The target was gluconokinase from Pichiaceae: MAFLIVVGGPSGTGKSTVGERLSRDLDCPYVEGDSYHPQSNIDKMSQGIPLTDDDRWAWLEKLTKVGVDAIGQAGTAVVTCSMLKVKYRDYIKKIAKLEKPDIKVLMLFLYNDYDIIYRRMSQRAGHFMKSSMLKSQFDDMEVPKNEEGAFAIYCGEKSQEAIGEEVLQIARQVMTTRE

The starting design was a 70-residue minibinder: QSDAELFEEAMRNPEFAAFFNEQSPDFLRYLLDLLEAIDDPDDEEANRRFQRLFFAVFRNILAQFRRKYQ

Structure prediction before any mutation:
Amino acid sequence: MAFLIVVGGPSGTGKSTVGERLSRDLDCPYVEGDSYHPQSNIDKMSQGIPLTDDDRWAWLEKLTKVGVDAIGQAGTAVVTCSMLKVKYRDYIKKIAKLEKPDIKVLMLFLYNDYDIIYRRMSQRAGHFMKSSMLKSQFDDMEVPKNEEGAFAIYCGEKSQEAIGEEVLQIARQVMTTRE
Amino acid sequence: QSDAELFEEAMRNPEFAAFFNEQSPDFLRYLLDLLEAIDDPDDEEANRRFQRLFFAVFRNILAQFRRKYQ
Repeated sequence: MAFLIVVGGPSGTGKSTVGERLSRDLDCPYVEGDSYHPQSNIDKMSQGIPLTDDDRWAWLEKLTKVGVDAIGQAGTAVVTCSMLKVKYRDYIKKIAKLEKPDIKVLMLFLYNDYDIIYRRMSQRAGHFMKSSMLKSQFDDMEVPKNEEGAFAIYCGEKSQEAIGEEVLQIARQVMTTRE
Repeated sequence: QSDAELFEEAMRNPEFAAFFNEQSPDFLRYLLDLLEAIDDPDDEEANRRFQRLFFAVFRNILAQFRRKYQ
């Protein structure tokens, strides 16, 4: 049974730290999804030009294919991707099944209160960062609810260690009960 | 004038602020995700690199605004 685990959520939830830890705990490959933006997307973002959904489909397809290819002897790989909207998550599931028809996709969506995320990000990014600058991610965010294969994890003030243990428990439960 | 001071001054213009907020979300999410992937929040070099990239893109957006509306 092959598993693609996608750790998602808005900026400020620690999804890369959680995903990297999860991959170490499961002894499986880790794929940083932001590394797979095509250069045309990087160029647009560097110029301050918004991406279209067509720009995102190419990126989501690439990161999913890399994640599936990384599934080796252990049968699992971890990918990070914000995947804020259901349509992005559905597209990842579609591509994964086209690449490997018997694959199971597990989505672990980290979310938090806006005020906590803003406080944490402004402390690192600098005091010039205004709360309105993060609001678009929250306006776009569709937290999984009754969504197949998706689990929402409320981060709150939990330590990265506590969140890491919670996602590992979910992953192991799903992986041992899937057939 | 520092980059932060220029940014604060530019954002006081409501037309520029609206333009910036329309143009910035994708690059901002991308940069913030890259910063967060760096595990140490006290990594000053990573924080400075984020700020340099942010202000470079800010200046691009400001130049676009000025060409469009001036």

All structures and binding outcomes here are predictions from a modelled interface, not measurements.

## Mutant 1: E22G, R29L, E36Q

Per the model, E22G, R29L and E36Q together probably lowered affinity greatly. All sat in the binder's second helix, where Glu22 had grazed target Pro50, Arg29 had hydrogen-bonded to target Ser82, and Glu36 had hydrogen-bonded to the backbone of target Gly12, Thr13 and Gly14. The mutant could not be placed reliably on the target, and no single swap could be blamed.

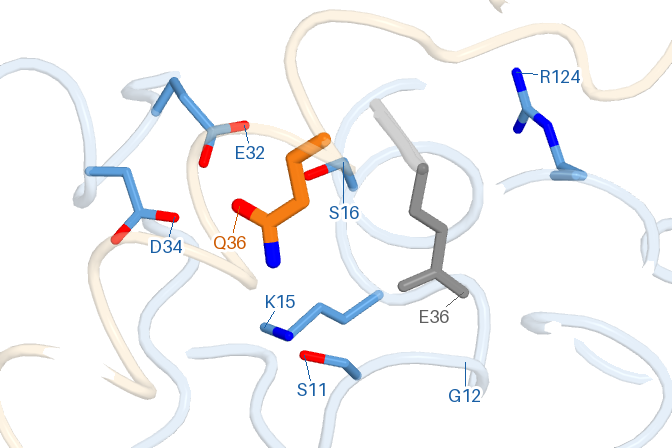
E36Q is overlaid on the earlier pose near target Gly12 and Lys15, with the old side chain gray, the new one orange and target residues blue. In every panel, a dashed line is a polar contact in that particular model; the discussion ignores those that don't recur across predictions.

## Mutant 2: E36R

In terms of predicted binding, E36R made the binder far inferior to the starting design. No dependable pose emerged. The target's Gly12 to Gly14 stretch looks like a classic phosphate-binding loop, whose backbone NH groups welcome anions, so a long, positive arginine was presumably a poor substitute for glutamate.

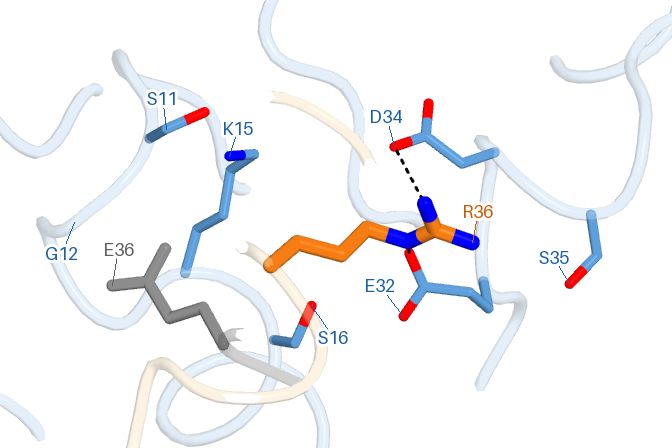
E36R is shown with target Ser11, Gly12, Lys15 and Ser16.

## Mutant 3: P41D

With P41D in place, predicted binding fell sharply. Pro41, in the loop after the binder's second helix, had rested against target Arg124. Aspartate might seem a natural partner for arginine, but the mutant had no trustworthy binding mode. Proline's ring or its restraint on the loop may have mattered more than charge.

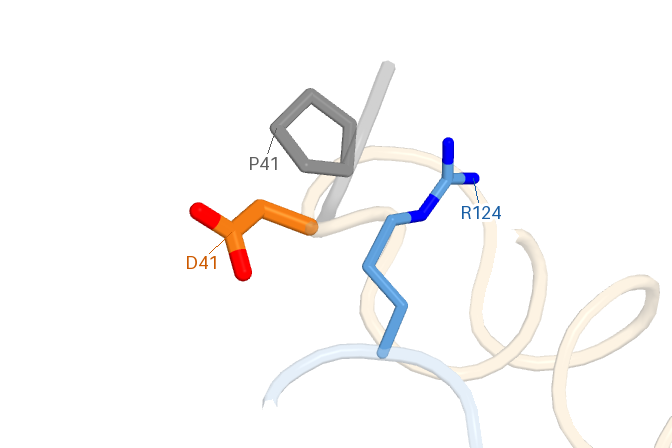
P41D is overlaid on the earlier pose beside target Arg124.

## Mutant 4: R29E

Per the model, R29E probably boosted affinity, and this mutant became the best design so far. Arg29, in the binder's second helix, had held its positive charge close to target Arg56. Glu29 kept the hydrogen bond to target Ser82 and the contact with target Gln137 while removing that pairing of like charges.

No salt bridge appeared at this position, so relief of repulsion was the likeliest explanation. The gain came despite the loss of a backbone hydrogen bond from binder Asp40 to target Arg124.

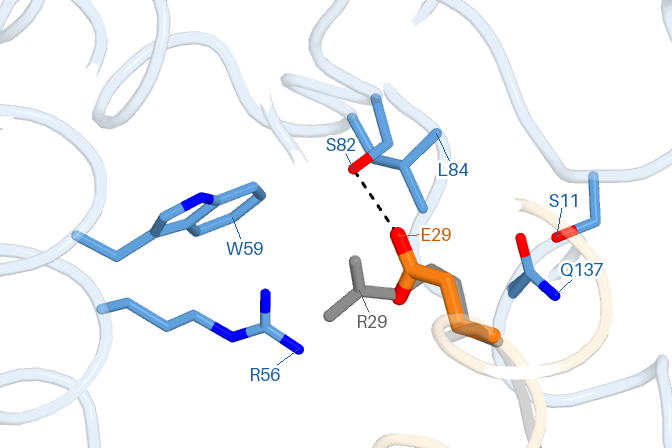
R29E is shown with target Arg56, Ser82 and Gln137.

## Mutant 5: E36D

For binding the target, E36D was predicted to leave the binder far behind the R29E design. Aspartate kept the charge that Glu36 had presented to target Gly12, Thr13 and Gly14, yet no convincing complex resulted. Being one methylene shorter, it may have struggled to reach the loop in this sequence background.

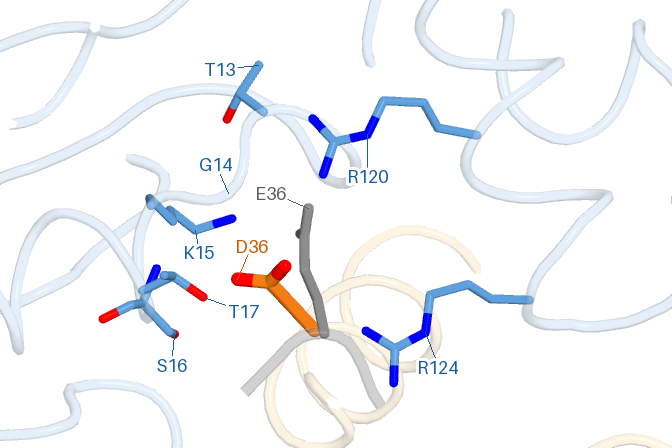
E36D is overlaid on the earlier pose near target Thr13, Gly14 and Lys15.

## Mutant 6: E8F, A37E, F55H

With E8F, A37E and F55H in place, modelled binding dropped steeply. In the binder's first helix, Glu8 had formed a salt bridge with target Lys130. In the second, Ala37 had brushed target Ser16 and Glu32, and in the third, Phe55 had leaned on target Phe128. Losing a charge pair, crowding acids together or weakening an aromatic contact could each have hurt, but the pose was too uncertain to tell.

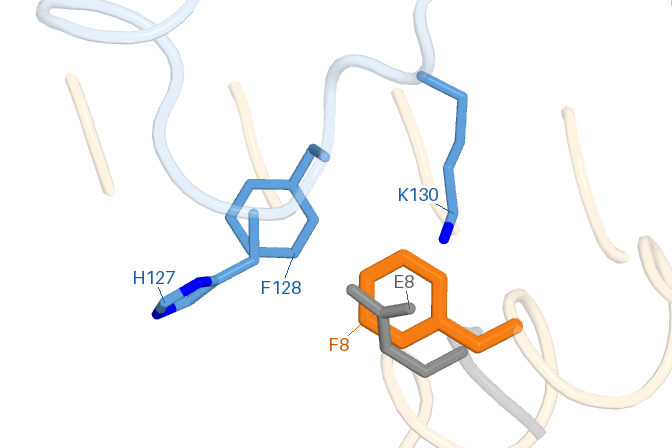
E8F is shown with target His127, Phe128 and Lys130.

## Mutant 7: D26S

Per the model, D26S probably cost a great deal of affinity. Asp26, in the binder's second helix, had formed a salt bridge with target Arg56, hydrogen-bonded to the backbone of target Leu51, and nestled against that leucine and target Met45. The mutant's placement was unresolved, but a short, neutral serine seemed unlikely to do all those jobs.

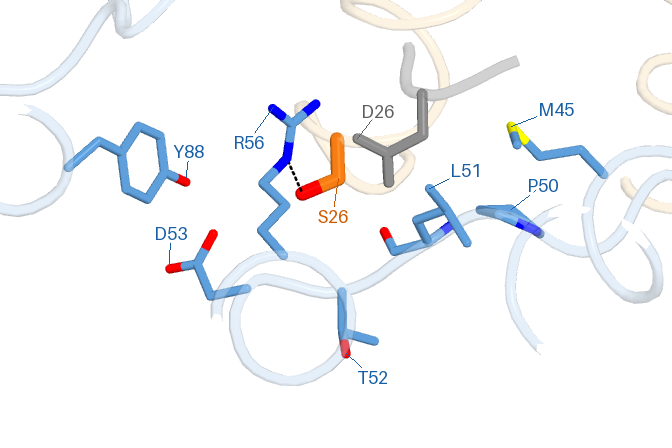
D26S is shown with target Met45, Leu51 and Arg56.

## Mutant 8: A37D

In terms of computed binding, A37D made the binder much worse than the best design so far. Binder Ala37 had lain just within reach of target Ser16 and Glu32. The mutant gave no reliable pose to inspect, though a larger, negative side chain beside that glutamate would plausibly be repelled.

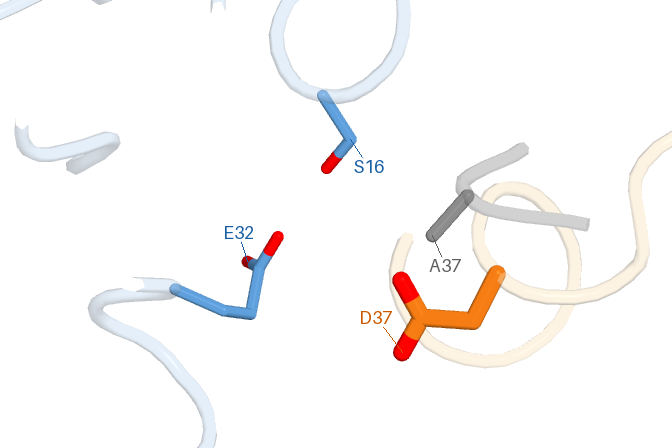
A37D is shown with target Ser16 and Glu32.

## Mutant 9: F54W

With F54W in place, predicted binding fell a long way. Phe54, in the binder's third helix, had sat against target Phe128 and Met133, and the tryptophan version found no well-defined position. The side chain remained aromatic, so the bulkier indole may simply not have fitted this hydrophobic patch.

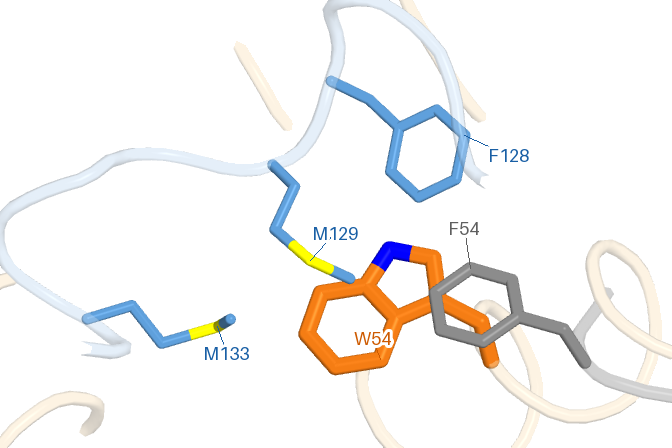
F54W is shown with target Phe128, Met129 and Met133.

## Mutant 10: D26L

According to the model, D26L probably reduced affinity severely. Leucine might have suited the greasy side chains of target Met45 and Leu51, but it could replace neither the salt bridge to target Arg56 nor aspartate's hydrogen bonding. As with serine, no credible pose emerged, suggesting that the carboxylate was what counted.

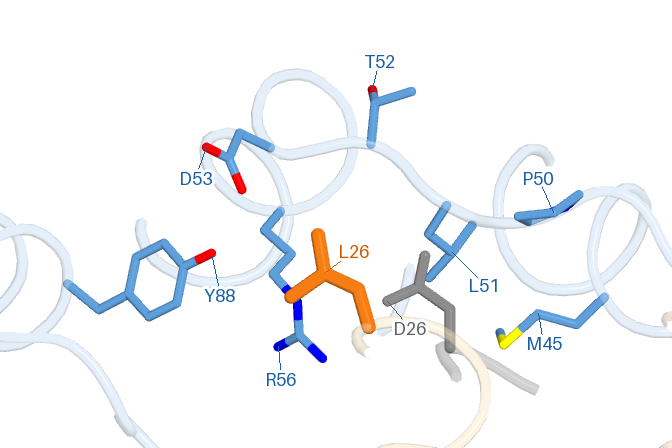
D26L is shown with target Met45, Leu51 and Arg56.

## Mutant 11: F27M

As a binder, the F27M mutant was predicted to be far inferior to the best design so far. Phe27, in the binder's second helix, had pressed against target Met45. Flexible methionine may have been a poor replacement for a broad, rigid ring, although with the mutant's pose uncertain, the contacts did not explain so large a loss.

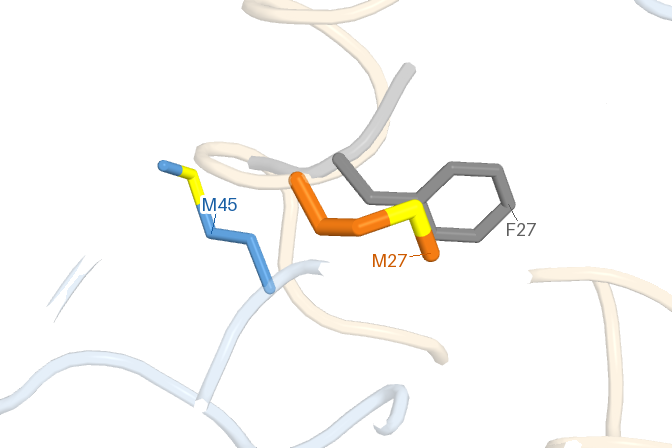
F27M is shown beside target Met45.

## Mutant 12: N21A, L28F, E29R

With N21A, L28F and E29R in the binder's second helix, computed binding fell heavily. Ala21 only skimmed target Ser132, to which Asn21 had hydrogen-bonded. Phe28 lay against target Met133 as leucine had. Arg29 traded the hydrogen bond to target Ser82 for a backbone one to target Ser11 and brought positive charge back beside target Arg56.

Elsewhere, losses included binder Phe7's contact with target Met133 and binder Pro25's with target Ser136. Renewed repulsion would agree with mutant 4, but the other swaps may have contributed.

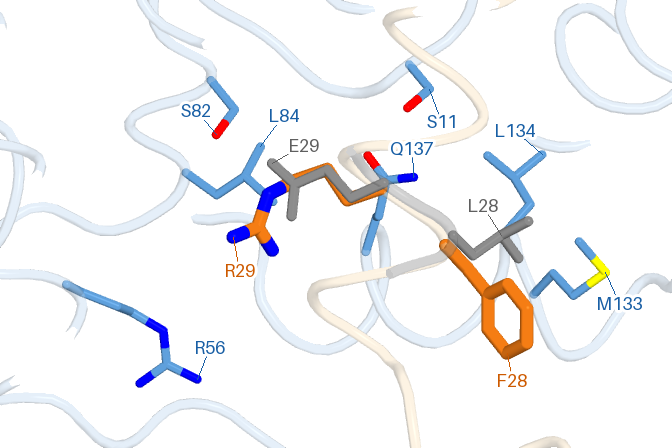
E29R and L28F are shown with target Ser11, Arg56, Ser82 and Met133.

## Mutant 13: A4L, E36V, P41D

Per the model, combining A4L, E36V and P41D probably weakened affinity drastically. Ala4, in the binder's first helix, had made only glancing contact with target Phe128. E36V removed the carboxylate facing the target's Gly12 loop, and P41D, beside target Arg124, had already fared badly alone. No reliable complex was obtained, and the effects could not be separated.

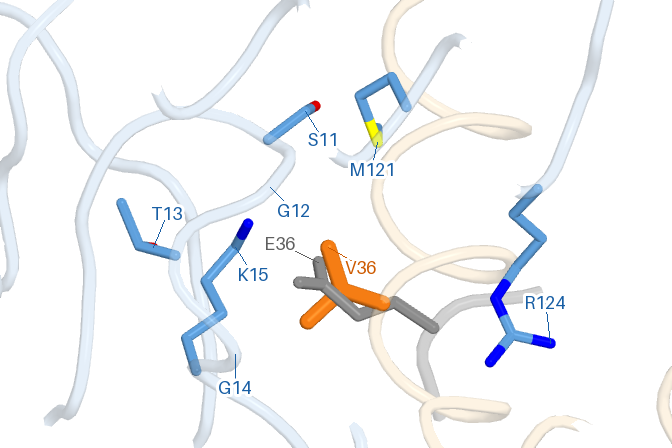
E36V is shown with target Gly12, Thr13, Gly14 and Lys15.

## Mutant 14: Q23R

In terms of predicted binding, Q23R made the binder superior to the best design so far, and it was carried forward with R29E. In the binder's second helix, Arg23 kept glutamine's contact with target Pro50 but lost its hydrogen bond to the backbone of target Gly48.

That local change did not explain the gain, which may have come from shifts elsewhere. Binder Leu32 picked up target Leu134, binder Phe50 reached target Met129, and binder Asp40 regained its backbone hydrogen bond to target Arg124, although binder Leu35 lost touch with target Ala125.

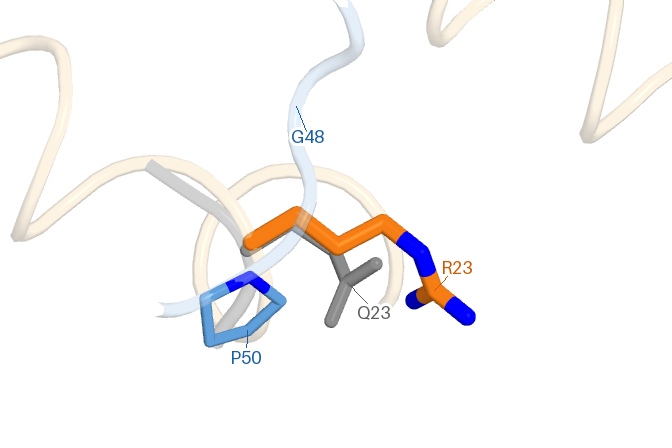
Q23R is shown with target Gly48 and Pro50.

## Mutant 15: N21E, E36D, I38V

With N21E, E36D and I38V in place, predicted binding rose, and all three were kept. Binder Glu21 stayed at the fringe near target Ser132, and Val38, in the binder's loop, preserved the backbone hydrogen bond to target Arg124. Binder Asp36 still hydrogen-bonded to the backbone of target Gly12, Thr13 and Gly14, while its packing shifted from Gly12 and Gly14 to Gly12 and Met121. Binder Leu35 gained contact with target Met121 and Ala125, and binder Phe50 let go of target Met129.

E36D had done very badly in mutant 5, yet here aspartate reached the loop. Its effect apparently depended on the surrounding sequence, which now differed at binder positions 21, 23 and 38. No single swap could be credited with the gain.

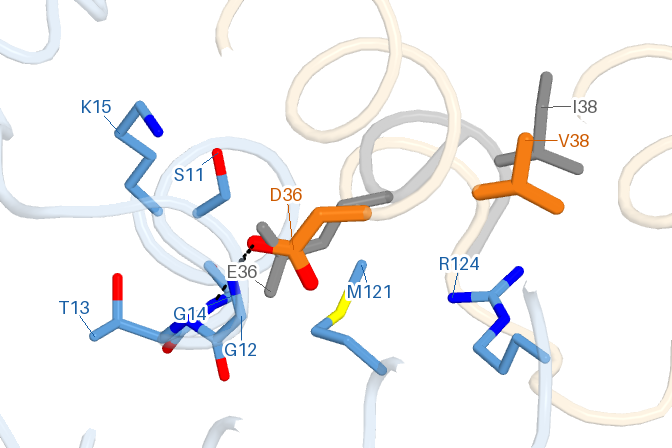
E36D and I38V are shown with target Gly12, Thr13, Gly14, Met121 and Arg124.

## Mutant 16: V38I

Per the model, the reversal V38I probably left affinity about the same, so Val38 stayed. Both residues hydrogen-bonded to target Arg124 through the binder's backbone, which likely made the extra methyl group unimportant. This also suggested that I38V had not been essential to the previous gain.

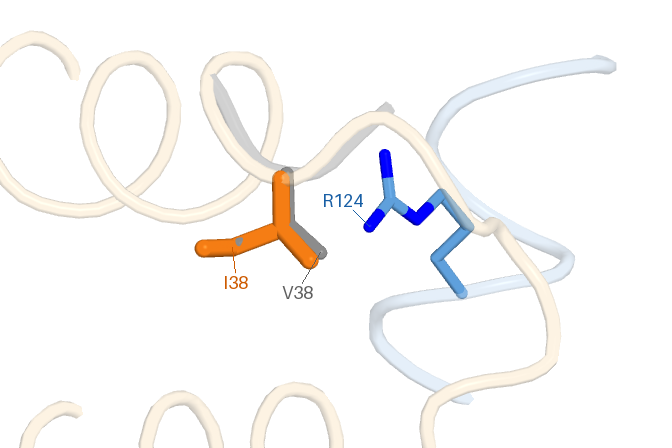
V38I is shown beside target Arg124.

## Mutant 17: D26G

In modelled binding, D26G left the binder far below the best design so far. Gly26 hardly reached target Leu51 and Arg56, and aspartate's salt bridge and hydrogen bond were gone. Binder Glu29 now paired with target Arg56 but gave up target Ser82 and Gln137. New contacts from binder Leu28 to target Met129 and binder Tyr30 to target Leu51 evidently did not compensate, pointing again to a need for the carboxylate at position 26.

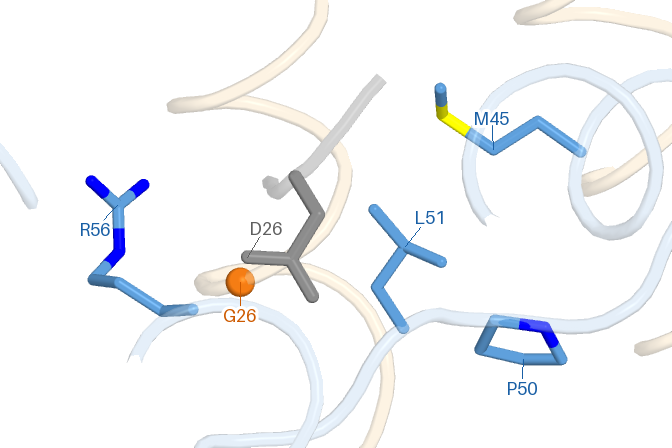
D26G is shown with target Met45, Pro50, Leu51 and Arg56.

## Mutant 18: D26N, L34Y, F54I

With D26N, L34Y and F54I in place, predicted binding plunged. D26N neutralized the partner of target Arg56, L34Y enlarged a second-helix side chain that had just grazed target Asp34, and F54I removed the ring lying against target Phe128 and Met133. Any of these could have mattered, and the complex could not be modelled with confidence.

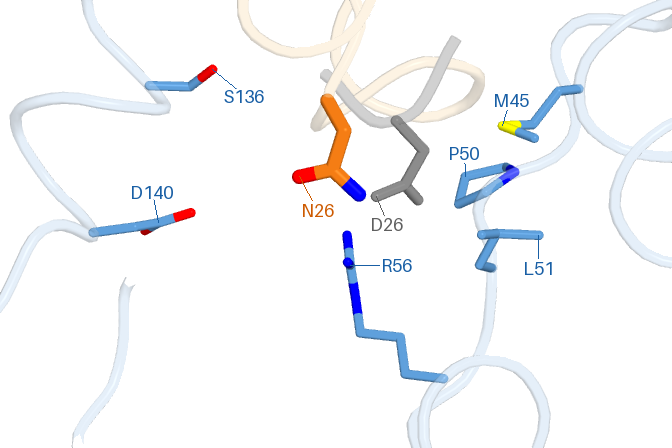
D26N is overlaid on the earlier pose near target Met45, Leu51 and Arg56.

## The final design and what the target favored

The overall best was mutant 15, carrying N21E, Q23R, R29E, E36D and I38V. It had a confidently modelled interface and was predicted to bind far better than the start.

Its sequence was: QSDAELFEEAMRNPEFAAFFEERSPDFLEYLLDLLDAVDDPDDEEANRRFQRLFFAVFRNILAQFRRKYQ

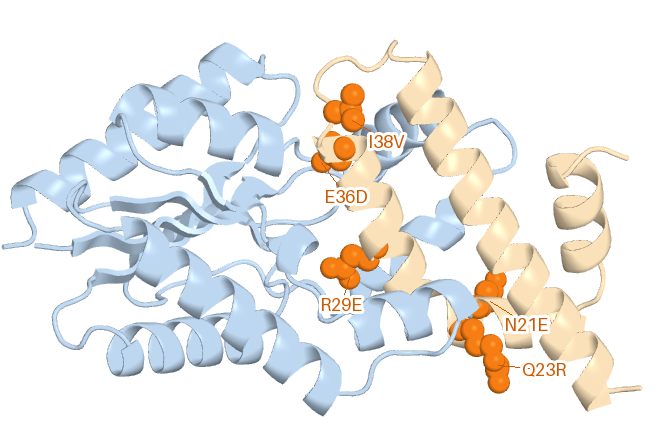
The final complex is shown with the target pale blue, the binder pale orange and side chains that differ from the start as orange spheres.

The predictions favored carefully placed acids along the binder's second helix: Asp26 against target Arg56 and Leu51, Glu29 at target Ser82, and a carboxylate at position 36 facing target Gly12 to Gly14. Aspartate served at 36 only in the later background. Binder Asp33 paired with target Lys15, though it was never varied.

Around these acids, the models favored keeping binder Phe27 on target Met45, Phe54 on target Phe128 and Met133, and Pro41 beside target Arg124. Binder Tyr30, Leu32 and Leu35 added packing but went untested. Arginine was preferred to glutamine at binder position 23, while position 38 accepted valine or isoleucine.

The predictions argued against removing the acid at binder position 26 or 36, putting arginine at 29 or 36, and introducing aspartate at 37 or 41. Even the conservative-looking F27M and F54W fared badly, so phenylalanine remained the favored side chain at both sites.